Interviewer: How does a small protein grip a surface where charged side chains crowd around a few hydrophobic ones? That is the problem posed by this site on a RidA family protein from an unclassified Curtobacterium, and the starting point is a 67-residue minibinder.

Target: MNDTTRRVPGQLPEFPGAVVHSGLIYAAGIVDEVALRGLARSSSEQMNGALDALIGVVESSGGDSASILRIEAYLASPDDLPAWGSAFNERWPKNAPARTTLITQLALSTLTVEIQAIAAVNQ

Starting binder: SSRLYKKDKVLPKSEAEKIPEEKIKEMARARGMEVEFAGEHIVVRAKSKKASEARRMAENLAEILSQ

Predicted starting complex, target first:
């Protein structure tokens, strides 16, 4: 058994919020918790909720916002791009992680964003 | 950074039926937290300079309410 692999709880019981191996944090798909439960939330609120939840899982895994290396974002509509850009830039005005953004149908109609990330554990 | 991170945790009202709404508000205020009653759900909100702390605060109150 490899004792360097750890799992950190996430938003759903079916899978972890992150898997940590060899100093890297592999964050699962993360969404705004309120929208996940089917409640109405603006695109801006969902972007902020998802990013703060991501940073929370990364911190619980031994990293921080500065140790996030790459973020992949899946947006429900091109109309969500300004809110995504704003929330992202607010958190990383400098030294931003690598970023990929796609437009796609998400698993729930209430969602405007889902994100995943790779981060490093702090030394 | 001076950023405050926010964490919302949602639970069904049915999981906290034993606790009056005014008591839930009081429990949240005592912990420096907010609560919103949204239809059949309760949304508890925490803020902190550490996102993991906001997460822990929201999860802890939600757990207490659902007991």
């Amino acid at each position: 058994m490899n004792d360097t692999t750890r799992r950190v709880p996430g938003q759903l019981p079916e899978f972890p919020g992150a898997v940590v191996h060899s100093g890297l944090i592999y964050a699962a798909g993360i969404v705004d918790e309120v929208a996940l439960r089917g409640l109405a939330r603006s695109s801006s609120e969902q972007m902020n909720g998802a990013l703060d939840a991501l940073i929370g899982v990364v911190e619980s895994s031994g990293g921080d916002s500065a140790s996030i290396l790459r973020i992949e974002a899946y947006l429900a509509s091109p109309d969500d791009l300004p809110a995504w850009g704003s929330a992202f830039n607010e958190r990383w005005p400098k030294n931003a992680p690598a970023r990929t953004t796609l437009i796609t149908q998400l698993a729930l109609s209430t969602l405007t964003v889902e994100i995943q990330a790779i981060a490093a554990v702090n030394q | 950074s001076s950023r405050l991170y926010k964490k919302d945790k949602v639970l069904p009202k049915s999981e906290a039926e034993k606790i009056p709404e005014e008591k839930i508000k009081e429990m949240a205020r005592a912990r420096g937290m907010e609560v919103e009653f949204a239809g059949e759900h309760i949304v508890v909100r925490a803020k902190s300079k550490k996102a993991s702390e906001a997460r822990r605060m929201a999860e802890n109150l939600a757990e207490i309410l659902s007991q």

Designer: The site is mostly helical, with acids such as the target's D52, E59 and E90 alongside its nonpolar V34, L39 and I55. All structures and binding changes here are computed, and none is confirmed by measurement. Each trial is compared with the parent sequence, the best design up to that point.

Interviewer: The first trial is K50E, in a binder loop. What happens?

Designer: It is predicted to be strongly deleterious, leaving no reliable binding pose. The binder's K50 only grazes the target's E59, but a glutamate there would put two negative charges close together, so repulsion is a plausible cause.

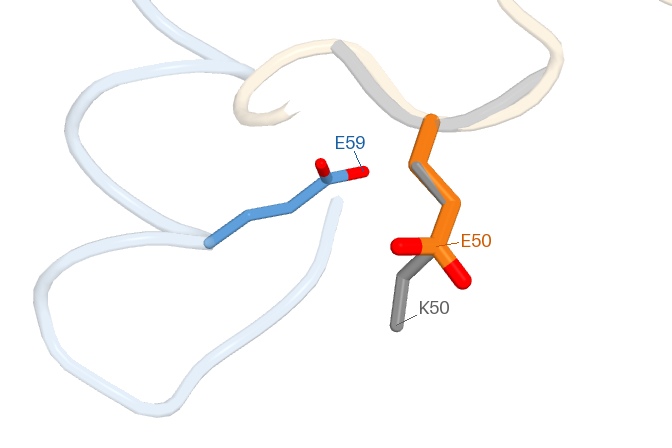
K50E on the parent's pose near target E59, with the old side chain gray, the new one orange and target residues blue. Throughout, dashed lines are the polar contacts of just the one model drawn; some don't hold up in repeat predictions, and the text doesn't count them.

Interviewer: What about R3K/K6S/V10I/R55Y?

Designer: Together they are predicted to be neutral. The binder's K3 keeps the salt bridge to target E90, and its S6 keeps a backbone hydrogen bond to target D52. Binder I10 trades target V34 for L39 while staying against R37. Binder Y55 loses arginine's hydrogen bond to the backbone of target P9. Gains and losses may cancel.

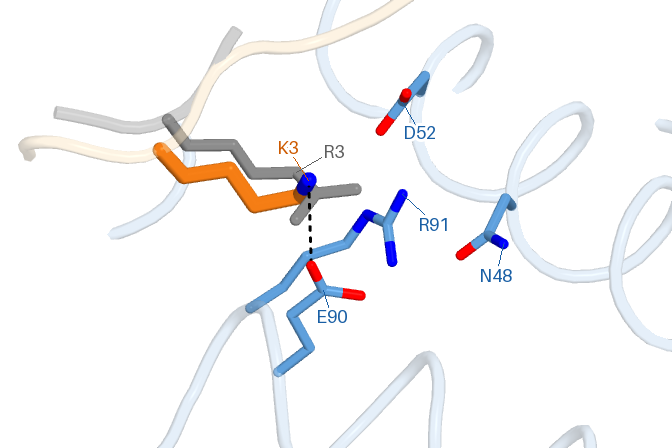
R3K beside target N48, D52, E90 and R91.

Interviewer: And S52A, in the binder's second helix?

Designer: That is predicted to be deleterious. Serine rests against target E59 and hydrogen-bonds to it through both backbone and side chain. Alanine keeps only the backbone bond, which suggests the hydroxyl matters.

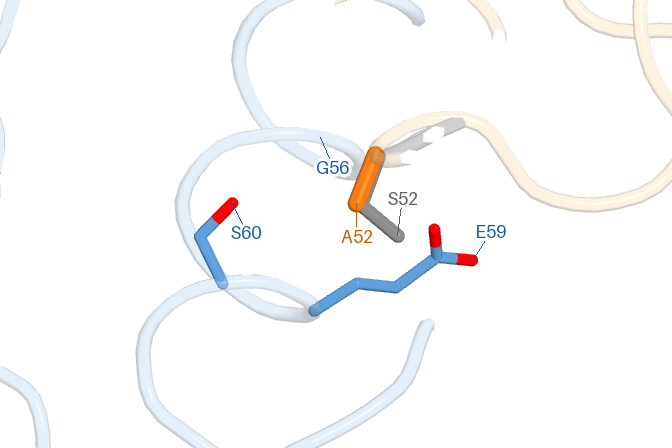
S52A with target G56, E59 and S60.

Interviewer: How does K7E/R55F fare?

Designer: The pair is predicted to be severely deleterious, and no dependable complex emerges. The binder's K7 brushes target E33, so a new acid there may be repelled. Phenylalanine also cannot make the binder R55's bond to target P9. Either swap could be responsible.

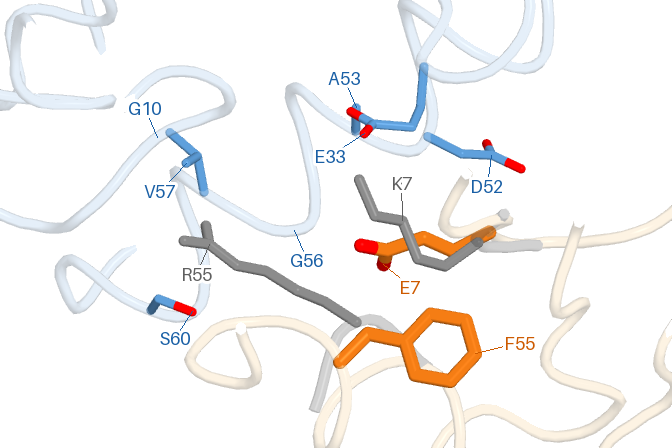
K7E/R55F on the parent's pose, near target E33, D52, G56 and V57.

Interviewer: Next is Y5R/R55K.

Designer: This too is predicted to be strongly deleterious, with the pose left uncertain. The binder's Y5, on its first strand, lies against target D52 and I55. Arginine replaces that broad ring with a flexible, charged chain, probably a poor partner for isoleucine, though R55K may contribute.

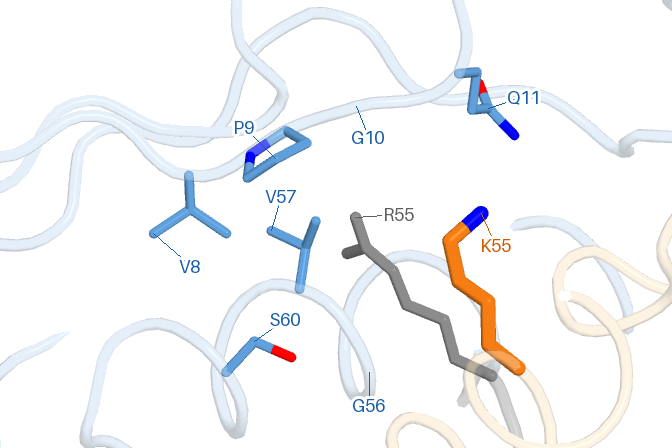
R55K on the parent's pose, near target P9, G56 and V57.

Interviewer: What does R55M do alone?

Designer: It is predicted to be neutral. The bond to target P9 goes, while methionine settles against target G56, whose lack of a side chain leaves the helix surface accessible. Binder K50 also moves against target E59. The exchange looks even, and the parent sequence stays.

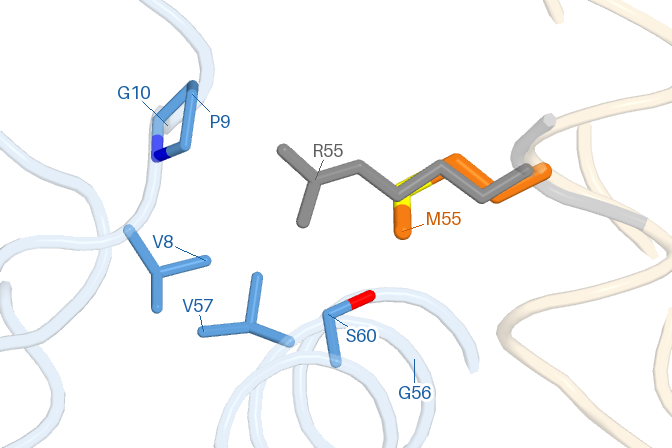
R55M with target P9, G56, V57 and S60.

Interviewer: And K6Q/R55M?

Designer: This combination is predicted to be beneficial and becomes the parent sequence. Binder Q6 retains the backbone bond to target D52, and binder M55 and S52 both now touch target G56. Since R55M alone makes no clear difference, K6Q seems to supply the gain, at least alongside methionine. Its own contact is unchanged, so the reason is unclear.

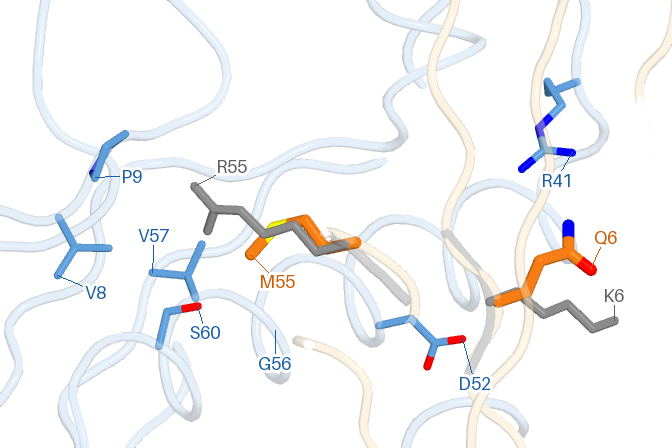
K6Q/R55M with target R41, D52, G56 and V57.

Interviewer: What comes of R3N/Y5K?

Designer: The swaps are predicted to be heavily deleterious, with no trustworthy pose. Asparagine cannot replace the salt bridge from binder R3 to target E90, and lysine removes the ring covering target D52 and I55. Their effects cannot be separated.

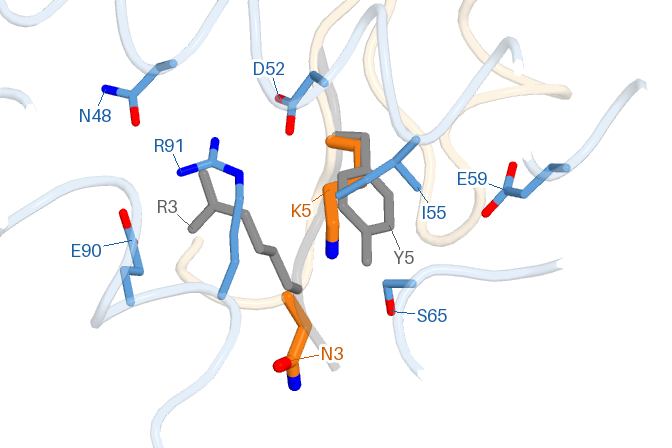
R3N/Y5K with target D52, I55, E90 and R91.

Interviewer: Now R3E/V10E.

Designer: A large deleterious effect is predicted, and the binder finds no convincing placement. An acid at binder position 3 would face target E90, turning attraction into repulsion. The other acid replaces a valine nestled against target V34 and R37, where a nonpolar surface may be more useful than a charge.

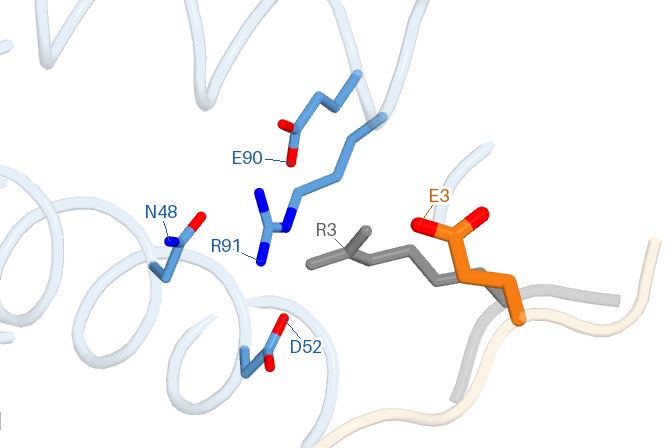
R3E on the parent's pose, near target D52, E90 and R91.

Interviewer: How about S52Q?

Designer: On its own, it is predicted to be strongly deleterious, without a credible pose. Binder S52 fits against target G56 and E59. Glutamine can form hydrogen bonds too, but is probably too long for this space. Taken with the alanine result, that suggests both small size and a hydroxyl count.

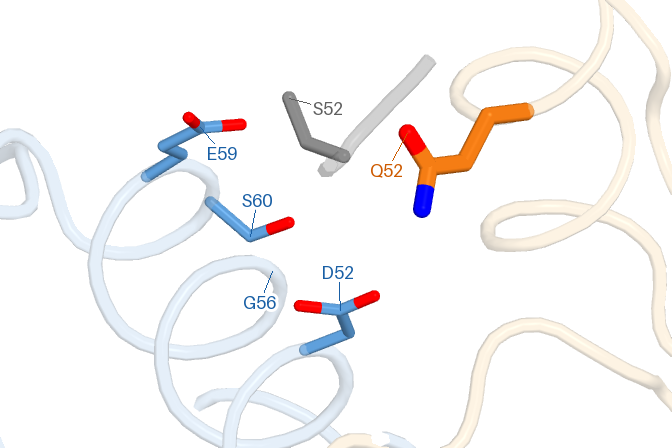
S52Q on the parent's pose, near target G56, E59 and S60.

Interviewer: What is the outcome for R3I/Y5F/D8E/K9F?

Designer: The set is predicted to be markedly deleterious. Binder F5 and E8 preserve their predecessors' contacts, including the salt bridge from position 8 to target R41. Binder F9 removes a positive charge near target R37 but makes no lasting contact. Binder I3 touches target E90 and R91 without a salt bridge. That lost charge pair is a reasonable suspect, though it isn't isolated.

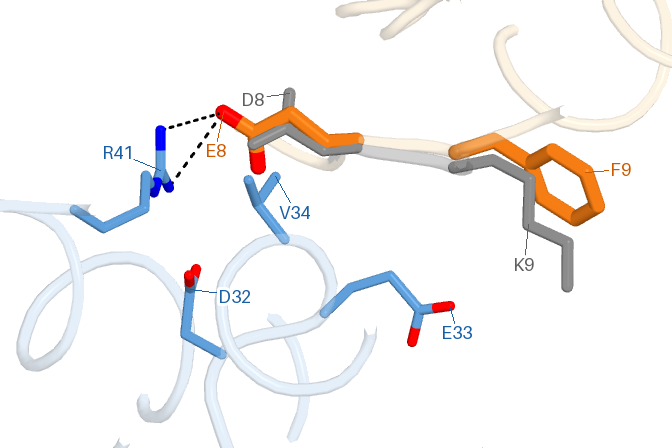
D8E/K9F with target D32, E33, V34 and R41.

Interviewer: And K7I, on the first strand?

Designer: It is predicted to be beneficial, so it is carried forward. In the parent sequence, binder K7 lies against target D52 and A53, whereas isoleucine touches only D52. Binder V10 gains contact with target E33, and binder S52 leaves target G56. Those shifts don't clearly explain the gain, but isoleucine's preference for strands may steady this segment.

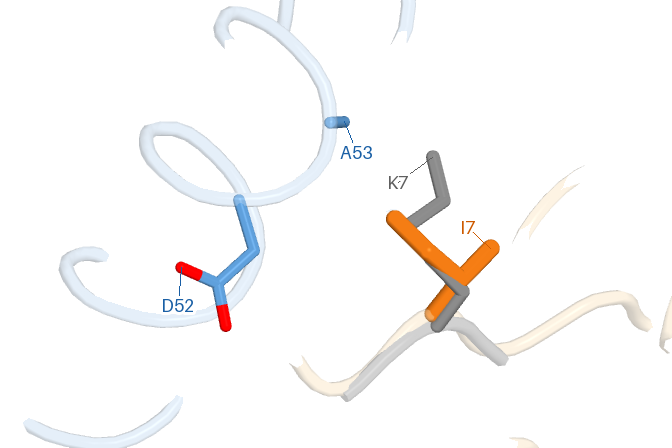
K7I beside target D52 and A53.

Interviewer: What happens with R3E/Y5V?

Designer: They are predicted to be sharply deleterious, and no pose is well supported. Binder R3 now bridges both D52 and E90 on the target, so glutamate would confront two acids. Valine also offers much less surface than tyrosine to cover target I55.

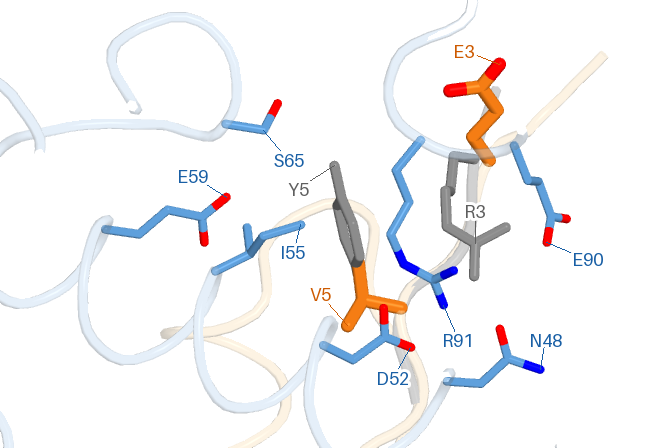
R3E/Y5V on the parent's pose, near target D52, I55, E90 and R91.

Interviewer: Take V10L/A38L/K50S/M55F.

Designer: Overall, that is predicted to be deleterious. Binder L10 keeps valine's partners, binder L38 makes fuller contact with target L39, and binder S50 hydrogen-bonds to target E59. However, binder F55 loses methionine's contact with target G56, and binder H41 parts from target L39. The losses may outweigh the additions.

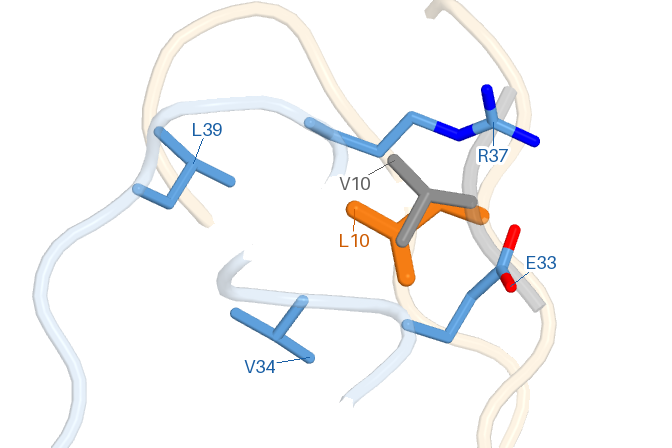
V10L with target E33, V34, R37 and L39.

Interviewer: What about K25R, in the binder's first helix?

Designer: The swap is predicted to be neutral and is not kept. Neither side chain makes sustained contact with the target, and the charge is unchanged.

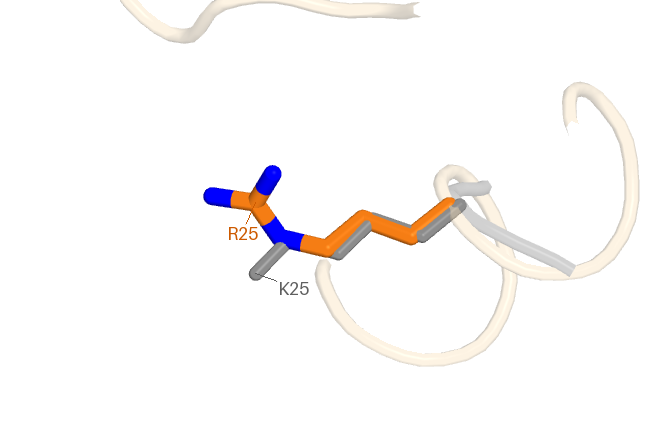
K25R, with no target residue close enough to draw.

Interviewer: And K25R/H41M/V43I/V44I?

Designer: These are predicted to be beneficial, and all four enter the parent sequence. On the binder's third strand, M41 takes over histidine's contact with target L39. Binder I43 presses against target V34 and L39, which valine scarcely reaches. Binder R25 and I44 make no persistent target contact. As K25R alone is neutral, better coverage of this hydrophobic patch is a likely explanation, though no single strand swap can take the credit.

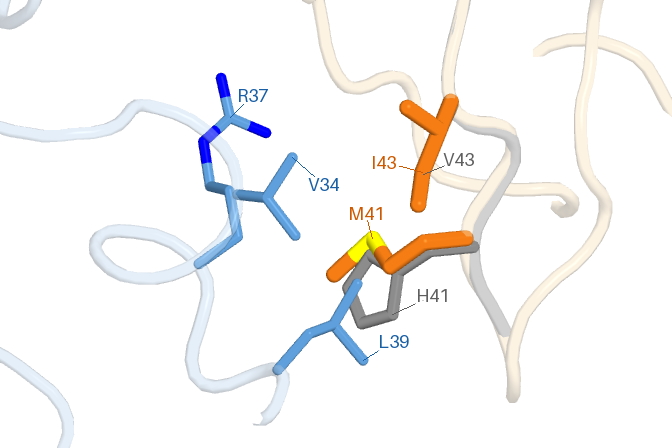
H41M/V43I with target V34, R37 and L39.

Interviewer: How does Y5M/M41W/K50N/S52M do?

Designer: It is predicted to be strongly deleterious, with no reliable pose. The binder loses its ring against target I55, the lysine beside target E59 and the serine hydroxyl bonded to that acid. Tryptophan might also crowd target L39. Any of these could contribute.

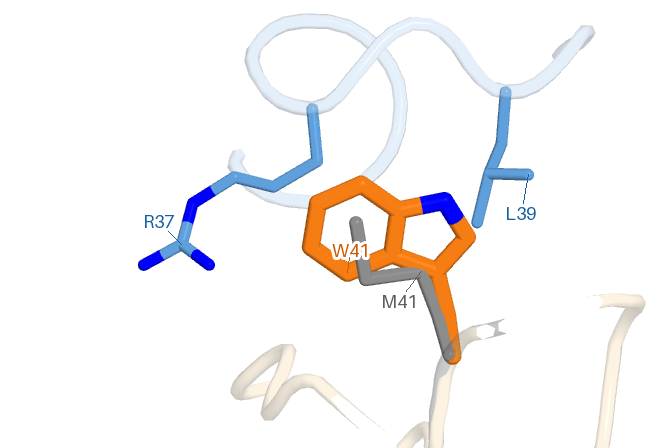
M41W on the parent's pose, near target R37 and L39.

Interviewer: Which design comes out best overall?

Designer: The one carrying K6Q/K7I/K25R/H41M/V43I/V44I/R55M. It is predicted to bind far better than the starting design, with a confidently modelled interface.

Final binder: SSRLYQIDKVLPKSEAEKIPEEKIREMARARGMEVEFAGEMIIIRAKSKKASEAMRMAENLAEILSQ

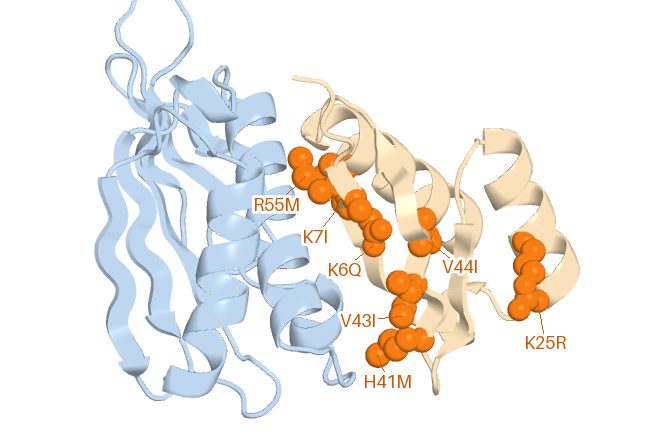
The whole final complex, with the target pale blue, the binder pale orange and side chains that differ from the start as orange spheres.

Interviewer: So what does this target want from a binder?

Designer: The predictions favor a positive side chain at binder position 3, facing target D52 and E90, and an aromatic ring at 5 over target I55, although both are varied only alongside other swaps. They favor a small hydroxyl at binder 52, which joins the backbone of binder A51 in holding target E59. Binder Q6 and I7 suit the stretch beside target D52, and binder D8 pairs with target R41. Moderately sized nonpolar residues at binder 10, 41 and 43 cover the patch around target V34 and L39, while methionine at binder 55 fits against target G56.

The predictions disfavor an acid at binder 50, and either removing the hydroxyl or lengthening the side chain at binder 52. With less certainty, they also argue against acids at binder 3, 7 and 10, and against giving up the ring at binder 5.